# An antibody Fv against a polymerase beta nucleotidyltransferase domain

The target was a polymerase beta nucleotidyltransferase domain-containing protein from Betaproteobacteria.

Target sequence: MINLDLLNELRRQIEILPIKTAYIFGSYATGTQTSDRDIDLLVITDDLSKIGAKAAFKPLGRKLNIKIDVLAISSAEFAAIDQTKEGFWSAVLKNAIPIKTE

Starting Fv: VH: QVQLVQSGAEVKKPGASVKVSCKGSGYDFKDYLVHWVRQAPGQRLEWIGEILPAFGYTKYNQKFKGRVTLTVDISASTAYMELSSLRSEDTAVYYCARMVYFPDGGGAFDIWGQGTLVTVSS VL: DVVMTQSPLSLPVTPGEPASISCRSSQSLLNNIGNNLLNWYLQKPGQSPQLLIYGASNRASGVPDRFSGSGSGTDFTLKISRVEAEDVGVYYCMQTGFKPYTFGQGTKVEIK

The predicted pose of the binder on its target:
């Protein structure tokens, strides 16, 4: 079950950043989270560094009293992902909740 | 042949650190989570954490209170687990394992390293 | 943390007879997609664990059909229809629904 207030806050933060595409993944996306305080976020960006993308969500994490774990990748890295393997990416992308798509 | 090969046994004193290596071969190392699990003598298996080699994405078991650091060297297809401030209760066999995802069953450890005995004694 | 409880912890068996191992989770492992996030591993003496069952009921590649898994939610069972000498070792259930991932205590299966 998606918390609509959380989703809207994430969307607002994403819209002010140079982020092309974003997903919620992990236990929140599959409904097995032990707490609402840990959110895994996949962001596709060509204009933020991996450190910059993580930093961009820390104020929102503090505001909402949640931990936002950001996995940031480039458009080229995202396009090169092989979803047919039984690895990490098949799990992430099969169950991800889209927040922003281009 | 898909395999994970770990570094050899270590003997350490309390307060020291240990770094265990796990070299993957026979598969695309960067795209599968590597997990670390330990087994103290007579105890159940205990999950330590996970890392995605491609991007260094990590999650840790909070029981280790920031004493564990997971890293990778993609060019060497090798994952590392470093455990600091060692205690006698950290004496265990440490395993690395690859996670695969099954569409009809979720994640599972299909390949395990051979294990690395770490002994912490004064 | 999700507590995984196995029963029995020790299981002496006679070859050719069935064996049954119970695993109970303190929280439901059934996710919103309909998968039970429960695996079974066998650790033979002197070896690393090996995957037997994933998703509560699916045999991993190369696992003999005398092994079967069942259950849903919080209660799971591993059955061996006819125990063979090579089946000795410690059997663990493991949940992957909630971090940290957790294992049961293990069930030591040994020949009488």
């Amino acid at each position: 079950m998606i918390n609509l207030d959380l989703l809207n806050e994430l969307r607002r933060q994403i819209e002010i950043l140079p982020i092309k595409t974003a997903y919620i993944f992990g236990s929140y996306a599959t409904g097995t989270q032990t707490s609402d305080r840990d959110i895994d976020l996949l962001v596709i960006t060509d204009d933020l560094s991996k450190i910059g993308a993580k930093a961009a969500f820390k104020p929102l994490g503090r505001k909402l009293n949640i931990k936002i774990d950001v996995l940031a990748i480039s458009s080229a890295e995202f396009a090169a992902i092989d979803q047919t393997k039984e690895g990490f990416w098949s799990a992430v992308l099969k169950n991800a909740i889209p927040i922003k798509t281009e | 042949q898909v395999q994970l090969v770990q570094s050899g046994a270590e003997v350490k004193k309390p307060g020291a650190s240990v770094k265990v290596s796990c070299k993957g071969s026979g598969y695309d190392f960067k795209d599968y989570l590597v997990h670390w699990v330990r087994q103290a003598p007579g105890q159940r298996l205990e999950w330590i954490g996970e890392i995605l080699p491609a991007f260094g994405y990590t999650k840790y078991n909070q029981k280790f209170k920031g004493r564990v650091t997971l890293t990778v060297d993609i060019s060497a297809s090798t994952a590392y687990m470093e455990l600091s401030s060692l205690r006698s209760e950290d004496t265990a066999v440490y395993y690395c394992a690859r996670m695969v995802y099954f569409p009809d069953g979720g994640g599972a450890f299909d390949i395990w390293g051979q294990g690395t005995l770490v002994t912490v004694s004064s | 943390d999700v507590v995984m409880t196995q029963s029995p912890l020790s299981l002496p068996v006679t070859p050719g007879e069935p064996a049954s191992i119970s695993c109970r989770s303190s929280q439901s492992l059934l996710n919103n997609i309909g998968n039970n996030l429960l695996n079974w591993y066998l650790q033979k003496p002197g070896q690393s664990p090996q995957l037997l069952i994933y998703g509560a009921s699916n045999r991993a590649s190369g696992v003999p059909d005398r092994f079967s898994g069942s259950g849903s939610g919080t209660d799971f069972t591993l059955k061996i229809s006819r125990v063979e000498a090579e089946d000795v070792g410690v059997y663990y259930c493991m949940q992957t629904g909630f971090k940290p991932y957790t294992f049961g205590q293990g069930t030591k299966v040994e020949i009488k």

All structures and effects on binding described here were computed by a prediction model, and none was measured in a laboratory.

## CDR-L3 and CDR-H1 at target T32 and F88

Round 1 tested L:G97H (H: and L: mark the binder's heavy and light chains, target residues have no prefix, and each chain is numbered sequentially). The backbone of this CDR-L3 glycine hydrogen-bonded to target T32. As modeled, the mutation appeared to impair binding. The complex was too uncertain to show what the histidine touched, though its ring may have lacked room.

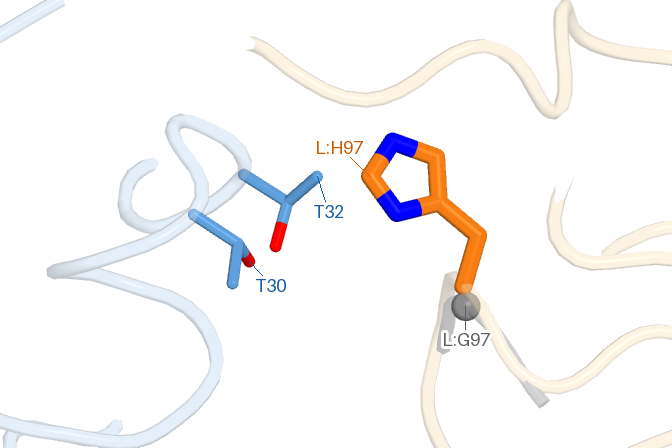
L:G97H near target T30 and T32, with the old side chain gray, the new one orange and the target's residues blue. Only one of the repeated predictions is pictured each time, with dashes for its possible hydrogen bonds; some don't hold up in repeat predictions, and the text doesn't count them.

Round 2 tried L:G97L at the same backbone contact with T32. Placed in the working design, leucine shifted predicted binding unfavorably, and no reliable pose emerged. A polar ring and a hydrophobic branch had fared alike, which suggested a problem of size or backbone shape. Glycine stayed.

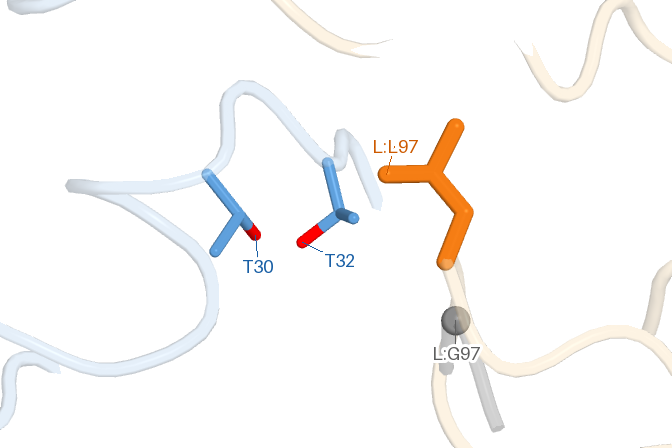
L:G97L beside target T30 and T32.

Round 3 moved to CDR-H1 with H:D31S, where the aspartate made a backbone-to-backbone hydrogen bond with target F88. This mutation greatly improved predicted binding and entered the working design.

Serine kept the backbone bond. Elsewhere, H:D28 lost its salt bridge to K85 and came close to the like-charged D82, while H:Y57 lost its hydrogen bond to D40. These changes did not explain the gain. One possibility was that a small, neutral residue sat more comfortably than a carboxylate near the acidic D82 and E86.

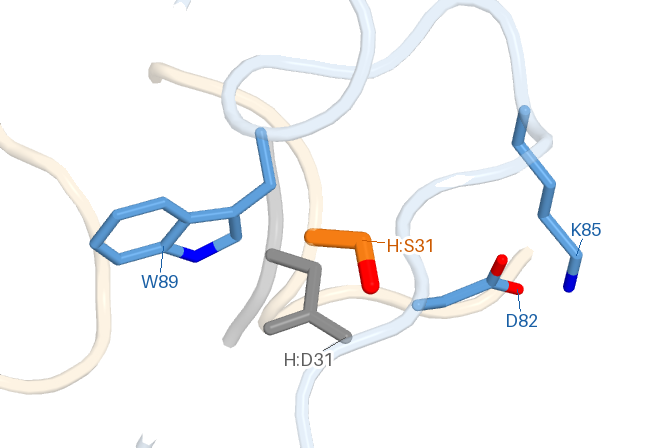
H:D31S with target D82, K85 and W89.

Round 4 made L:G97K, putting a long, positive side chain on the residue whose backbone bonded to T32. In the model, it appeared to impair binding severely and left the Fv without a dependable placement. Glycine fits tight spaces and adopts backbone angles that other residues resist, and either property could explain why histidine, leucine and lysine all fell short.

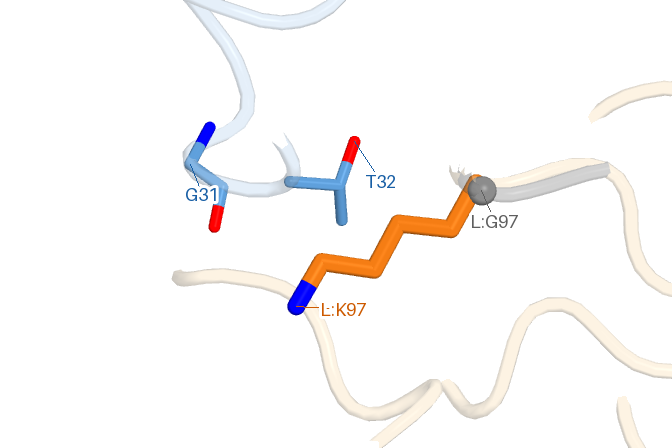
L:G97K laid onto the earlier design's pose, with target G31 and T32.

## The heavy-chain loops CDR-H1 and CDR-H2

Round 5 introduced H:S31R at the serine that bonded to the backbone of F88. In the working design, arginine shifted computed binding sharply for the worse, so serine remained. The new contacts could not be trusted. Because serine outperformed both an acid and a large base, the position probably favored a small, neutral side chain over a simple reversal of charge.

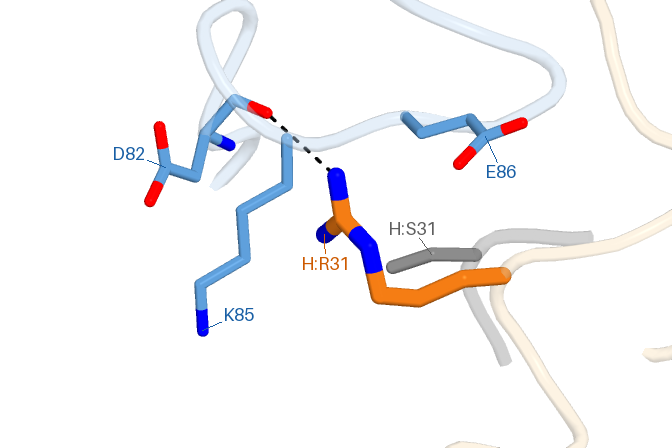
H:S31R alongside target D82, K85 and E86.

Round 6 examined H:Y32N, replacing a tyrosine that lay against target G87. Predicted binding became much worse, and the model settled on no convincing arrangement. A target glycine leaves its backbone exposed for a flat ring to rest on, and asparagine was probably too small to cover that surface.

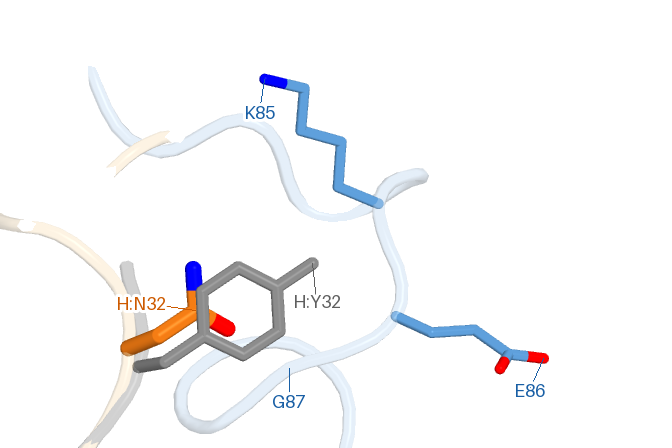
H:Y32N with target K85, E86 and G87.

Round 7 exchanged the same ring over G87 for an acid, through H:Y32D. The modeled variant appeared to bind far more weakly, and tyrosine was retained. No trustworthy contacts were available, but aspartate presumably gave up the same packing as asparagine while adding negative charge near E86.

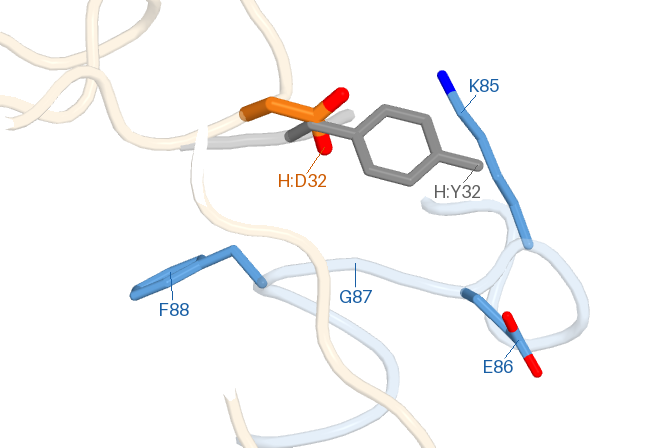
H:Y32D and the target stretch K85, E86, G87 and F88.

Round 8 turned to CDR-H2 with H:K59R. The lysine formed salt bridges with target D40 and D69. Set into the working design, arginine moved predicted binding strongly in the unfavorable direction, and the pose became uncertain. Since the charge was unchanged, geometry was the likely cause: a broad guanidinium group may not fit where a compact ammonium group reaches both carboxylates. Even a conservative mutation can be costly.

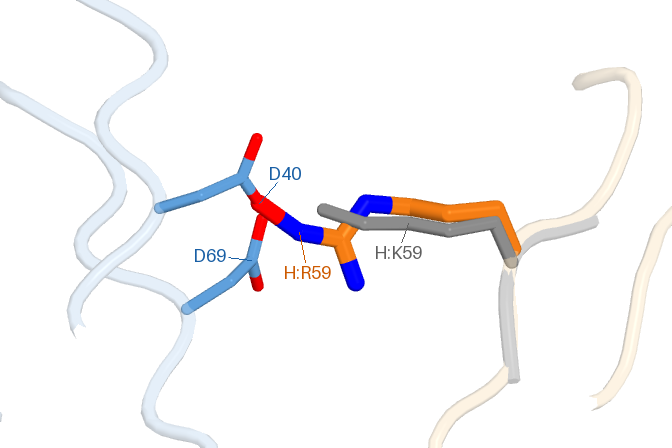
H:K59R with target D40 and D69.

Round 9 considered H:F55L, at a phenylalanine nestled against target I73, E77 and W89. It worsened expected binding greatly and was set aside. Leucine could not be placed with confidence. It is hydrophobic too, so this patch seemed to need the reach or flat face of the ring as well.

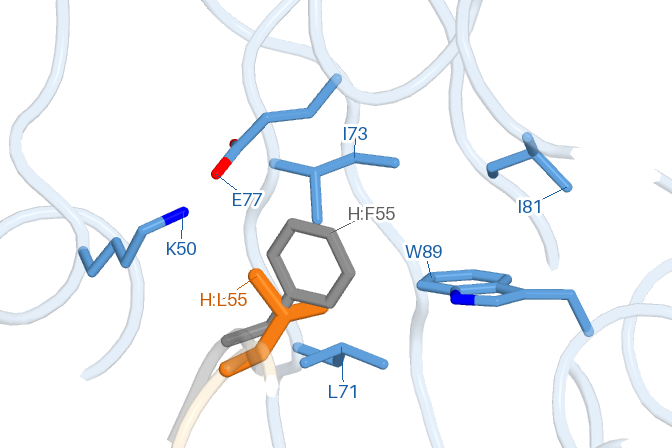
H:F55L among target K50, L71, I73, E77, I81 and W89.

Round 10 made H:D28N in CDR-H1, where the aspartate had sat near target D82 since round 3. When modeled, the mutation appeared to enhance binding, and it was carried forward.

Asparagine hydrogen-bonded to D82, and H:S31 gained a bond to that residue too, although H:Y57 lost packing against F88. An amide has nearly the shape of a carboxylate but carries no charge and can donate hydrogen bonds. The swap plausibly relieved repulsion and let the loop settle against D82.

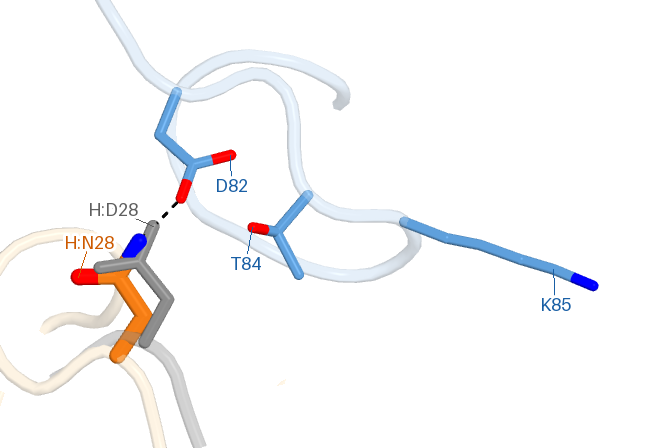
H:D28N near target D82, T84 and K85.

## CDR-H3 and CDR-L1 at target A91 and T30

Round 11 tested H:Y101F in CDR-H3. The tyrosine leaned on target F88 and A91, and its backbone hydrogen-bonded to that of E86. Phenylalanine left the working design's predicted binding about where it was and was not adopted. It preserved all those contacts, suggesting that the ring and backbone did the work and the hydroxyl added little.

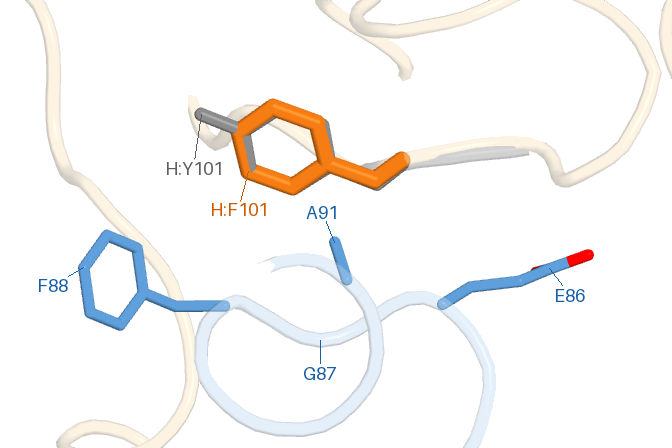
H:Y101F with target E86, G87, F88 and A91.

Round 12 took up L:N31Y in CDR-L1, where asparagine only grazed target T30, G31 and T32. Computed binding was much worse, so asparagine stayed.

The tyrosine packed against T30 and hydrogen-bonded to N95. However, its neighbor L:N32 lost both its backbone bond to T30 and its packing on G31. Across the interface, E86 lost contact with H:F102 and met H:Y32 and H:V100 instead. The bulky ring probably displaced a well-seated loop, at a cost that its own contacts could not repay.

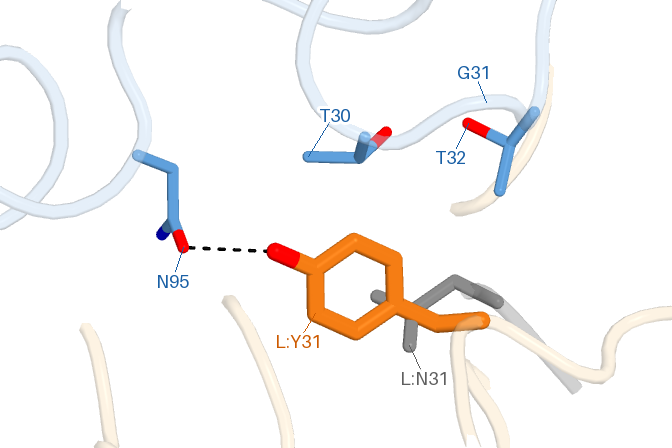
L:N31Y beside target T30, G31, T32 and N95.

## The heavy chain at target D82 and K54

Round 13 applied H:N28T to the asparagine that hydrogen-bonded to D82. In the model, binding appeared essentially unaffected, and asparagine was kept. Threonine made only glancing contact with D82 yet served about as well. This suggested that the gain in round 10 owed more to removing the negative charge than to asparagine's own hydrogen bond.

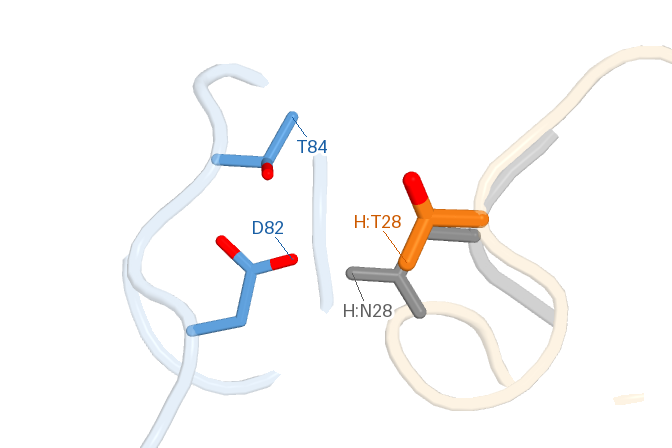
H:N28T with target D82 and T84.

Round 14 introduced H:G56D at a CDR-H2 glycine that had no consistent contact with the target. Added to the working design, it shifted predicted binding favorably and was retained.

The aspartate formed a salt bridge with K54. H:F55 lost its packing on E77, and H:K59 stopped packing on D69 but kept its salt bridges. The new charge pair likely outweighed those losses. Aspartate thus seemed to help beside a target lysine, whereas at H:28 and H:31 it had been a liability near target acids.

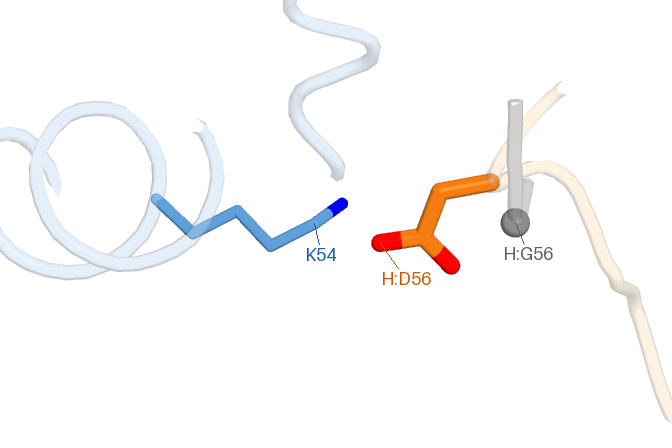
H:G56D and target K54.

## Aromatic contacts at target T32 and G87

Round 15 considered L:F98H in CDR-L3, whose phenylalanine rested along target T32, Q33 and T34. The mutation tended to leave predicted binding alone, and phenylalanine stayed. Histidine still packed on T32 and formed a hydrogen bond to the backbone of Q33. On this polar stretch, that bond may have offset the reduced packing.

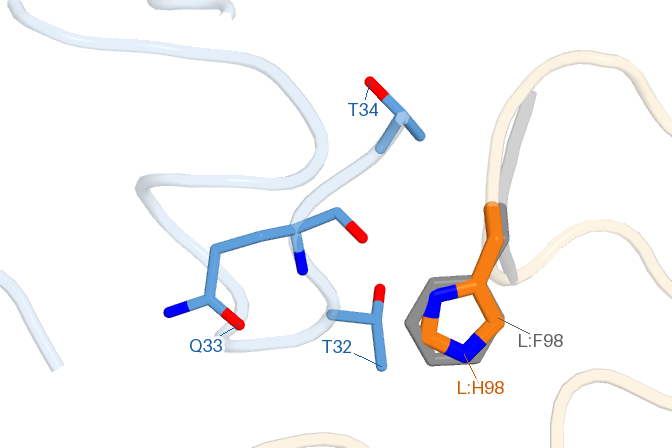
L:F98H along target T32, Q33 and T34.

Round 16 made H:Y32G, removing the side chain that covered G87. As modeled, this appeared to impair binding heavily, and it was dropped. No credible pose resulted. Asparagine, aspartate and glycine had all fared poorly here, so loss of the ring was the simplest shared explanation.

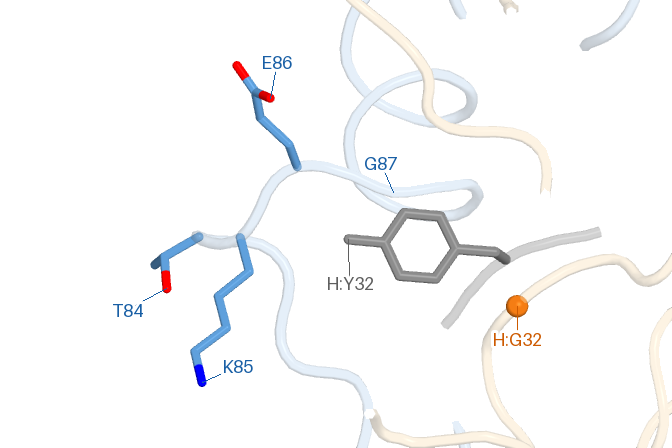
H:Y32G with target T84, K85, E86 and G87.

## The whole interface

The best design was the one from round 14, carrying H:D28N, H:D31S and H:G56D with an unchanged light chain. It was predicted to bind far better than the start, although confidence in its modeled interface was only moderate.

Final Fv: VH: QVQLVQSGAEVKKPGASVKVSCKGSGYNFKSYLVHWVRQAPGQRLEWIGEILPAFDYTKYNQKFKGRVTLTVDISASTAYMELSSLRSEDTAVYYCARMVYFPDGGGAFDIWGQGTLVTVSS VL: DVVMTQSPLSLPVTPGEPASISCRSSQSLLNNIGNNLLNWYLQKPGQSPQLLIYGASNRASGVPDRFSGSGSGTDFTLKISRVEAEDVGVYYCMQTGFKPYTFGQGTKVEIK

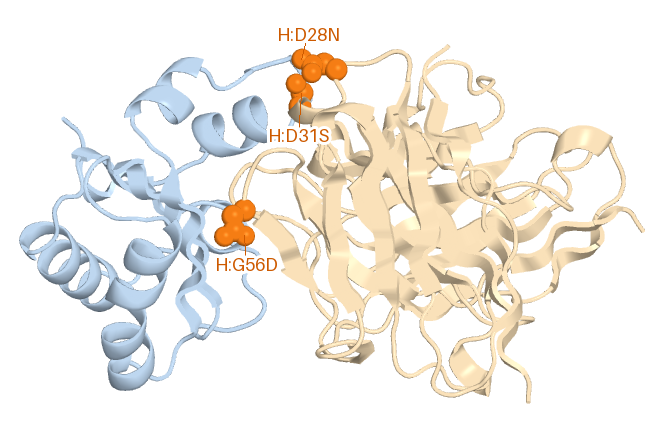
The whole final complex, with the target pale blue, the binder pale orange and the side chains that differ from the start as orange spheres.

The predictions favored matching charge to each local patch of the target. Near D82, that meant small, neutral, polar residues: serine at H:31 and asparagine or threonine at H:28. In CDR-H2, it meant aspartate at H:56 opposite K54, and lysine at H:59 opposite D40 and D69.

They also favored rings for packing, with tyrosine at H:32 over G87 and phenylalanine at H:55 against I73 and W89. Tyrosine or phenylalanine served at H:101, and phenylalanine or histidine at L:98. H:L33, H:L52 and H:Y57 completed the packing around F88 but were never varied.

The changes to avoid, by these predictions, were acids near D82, arginine at H:31 or H:59, and loss of the ring at H:32 or H:55. Added bulk was also disfavored where the light-chain backbone met T30 to T32, so glycine remained the choice at L:97 and asparagine at L:31.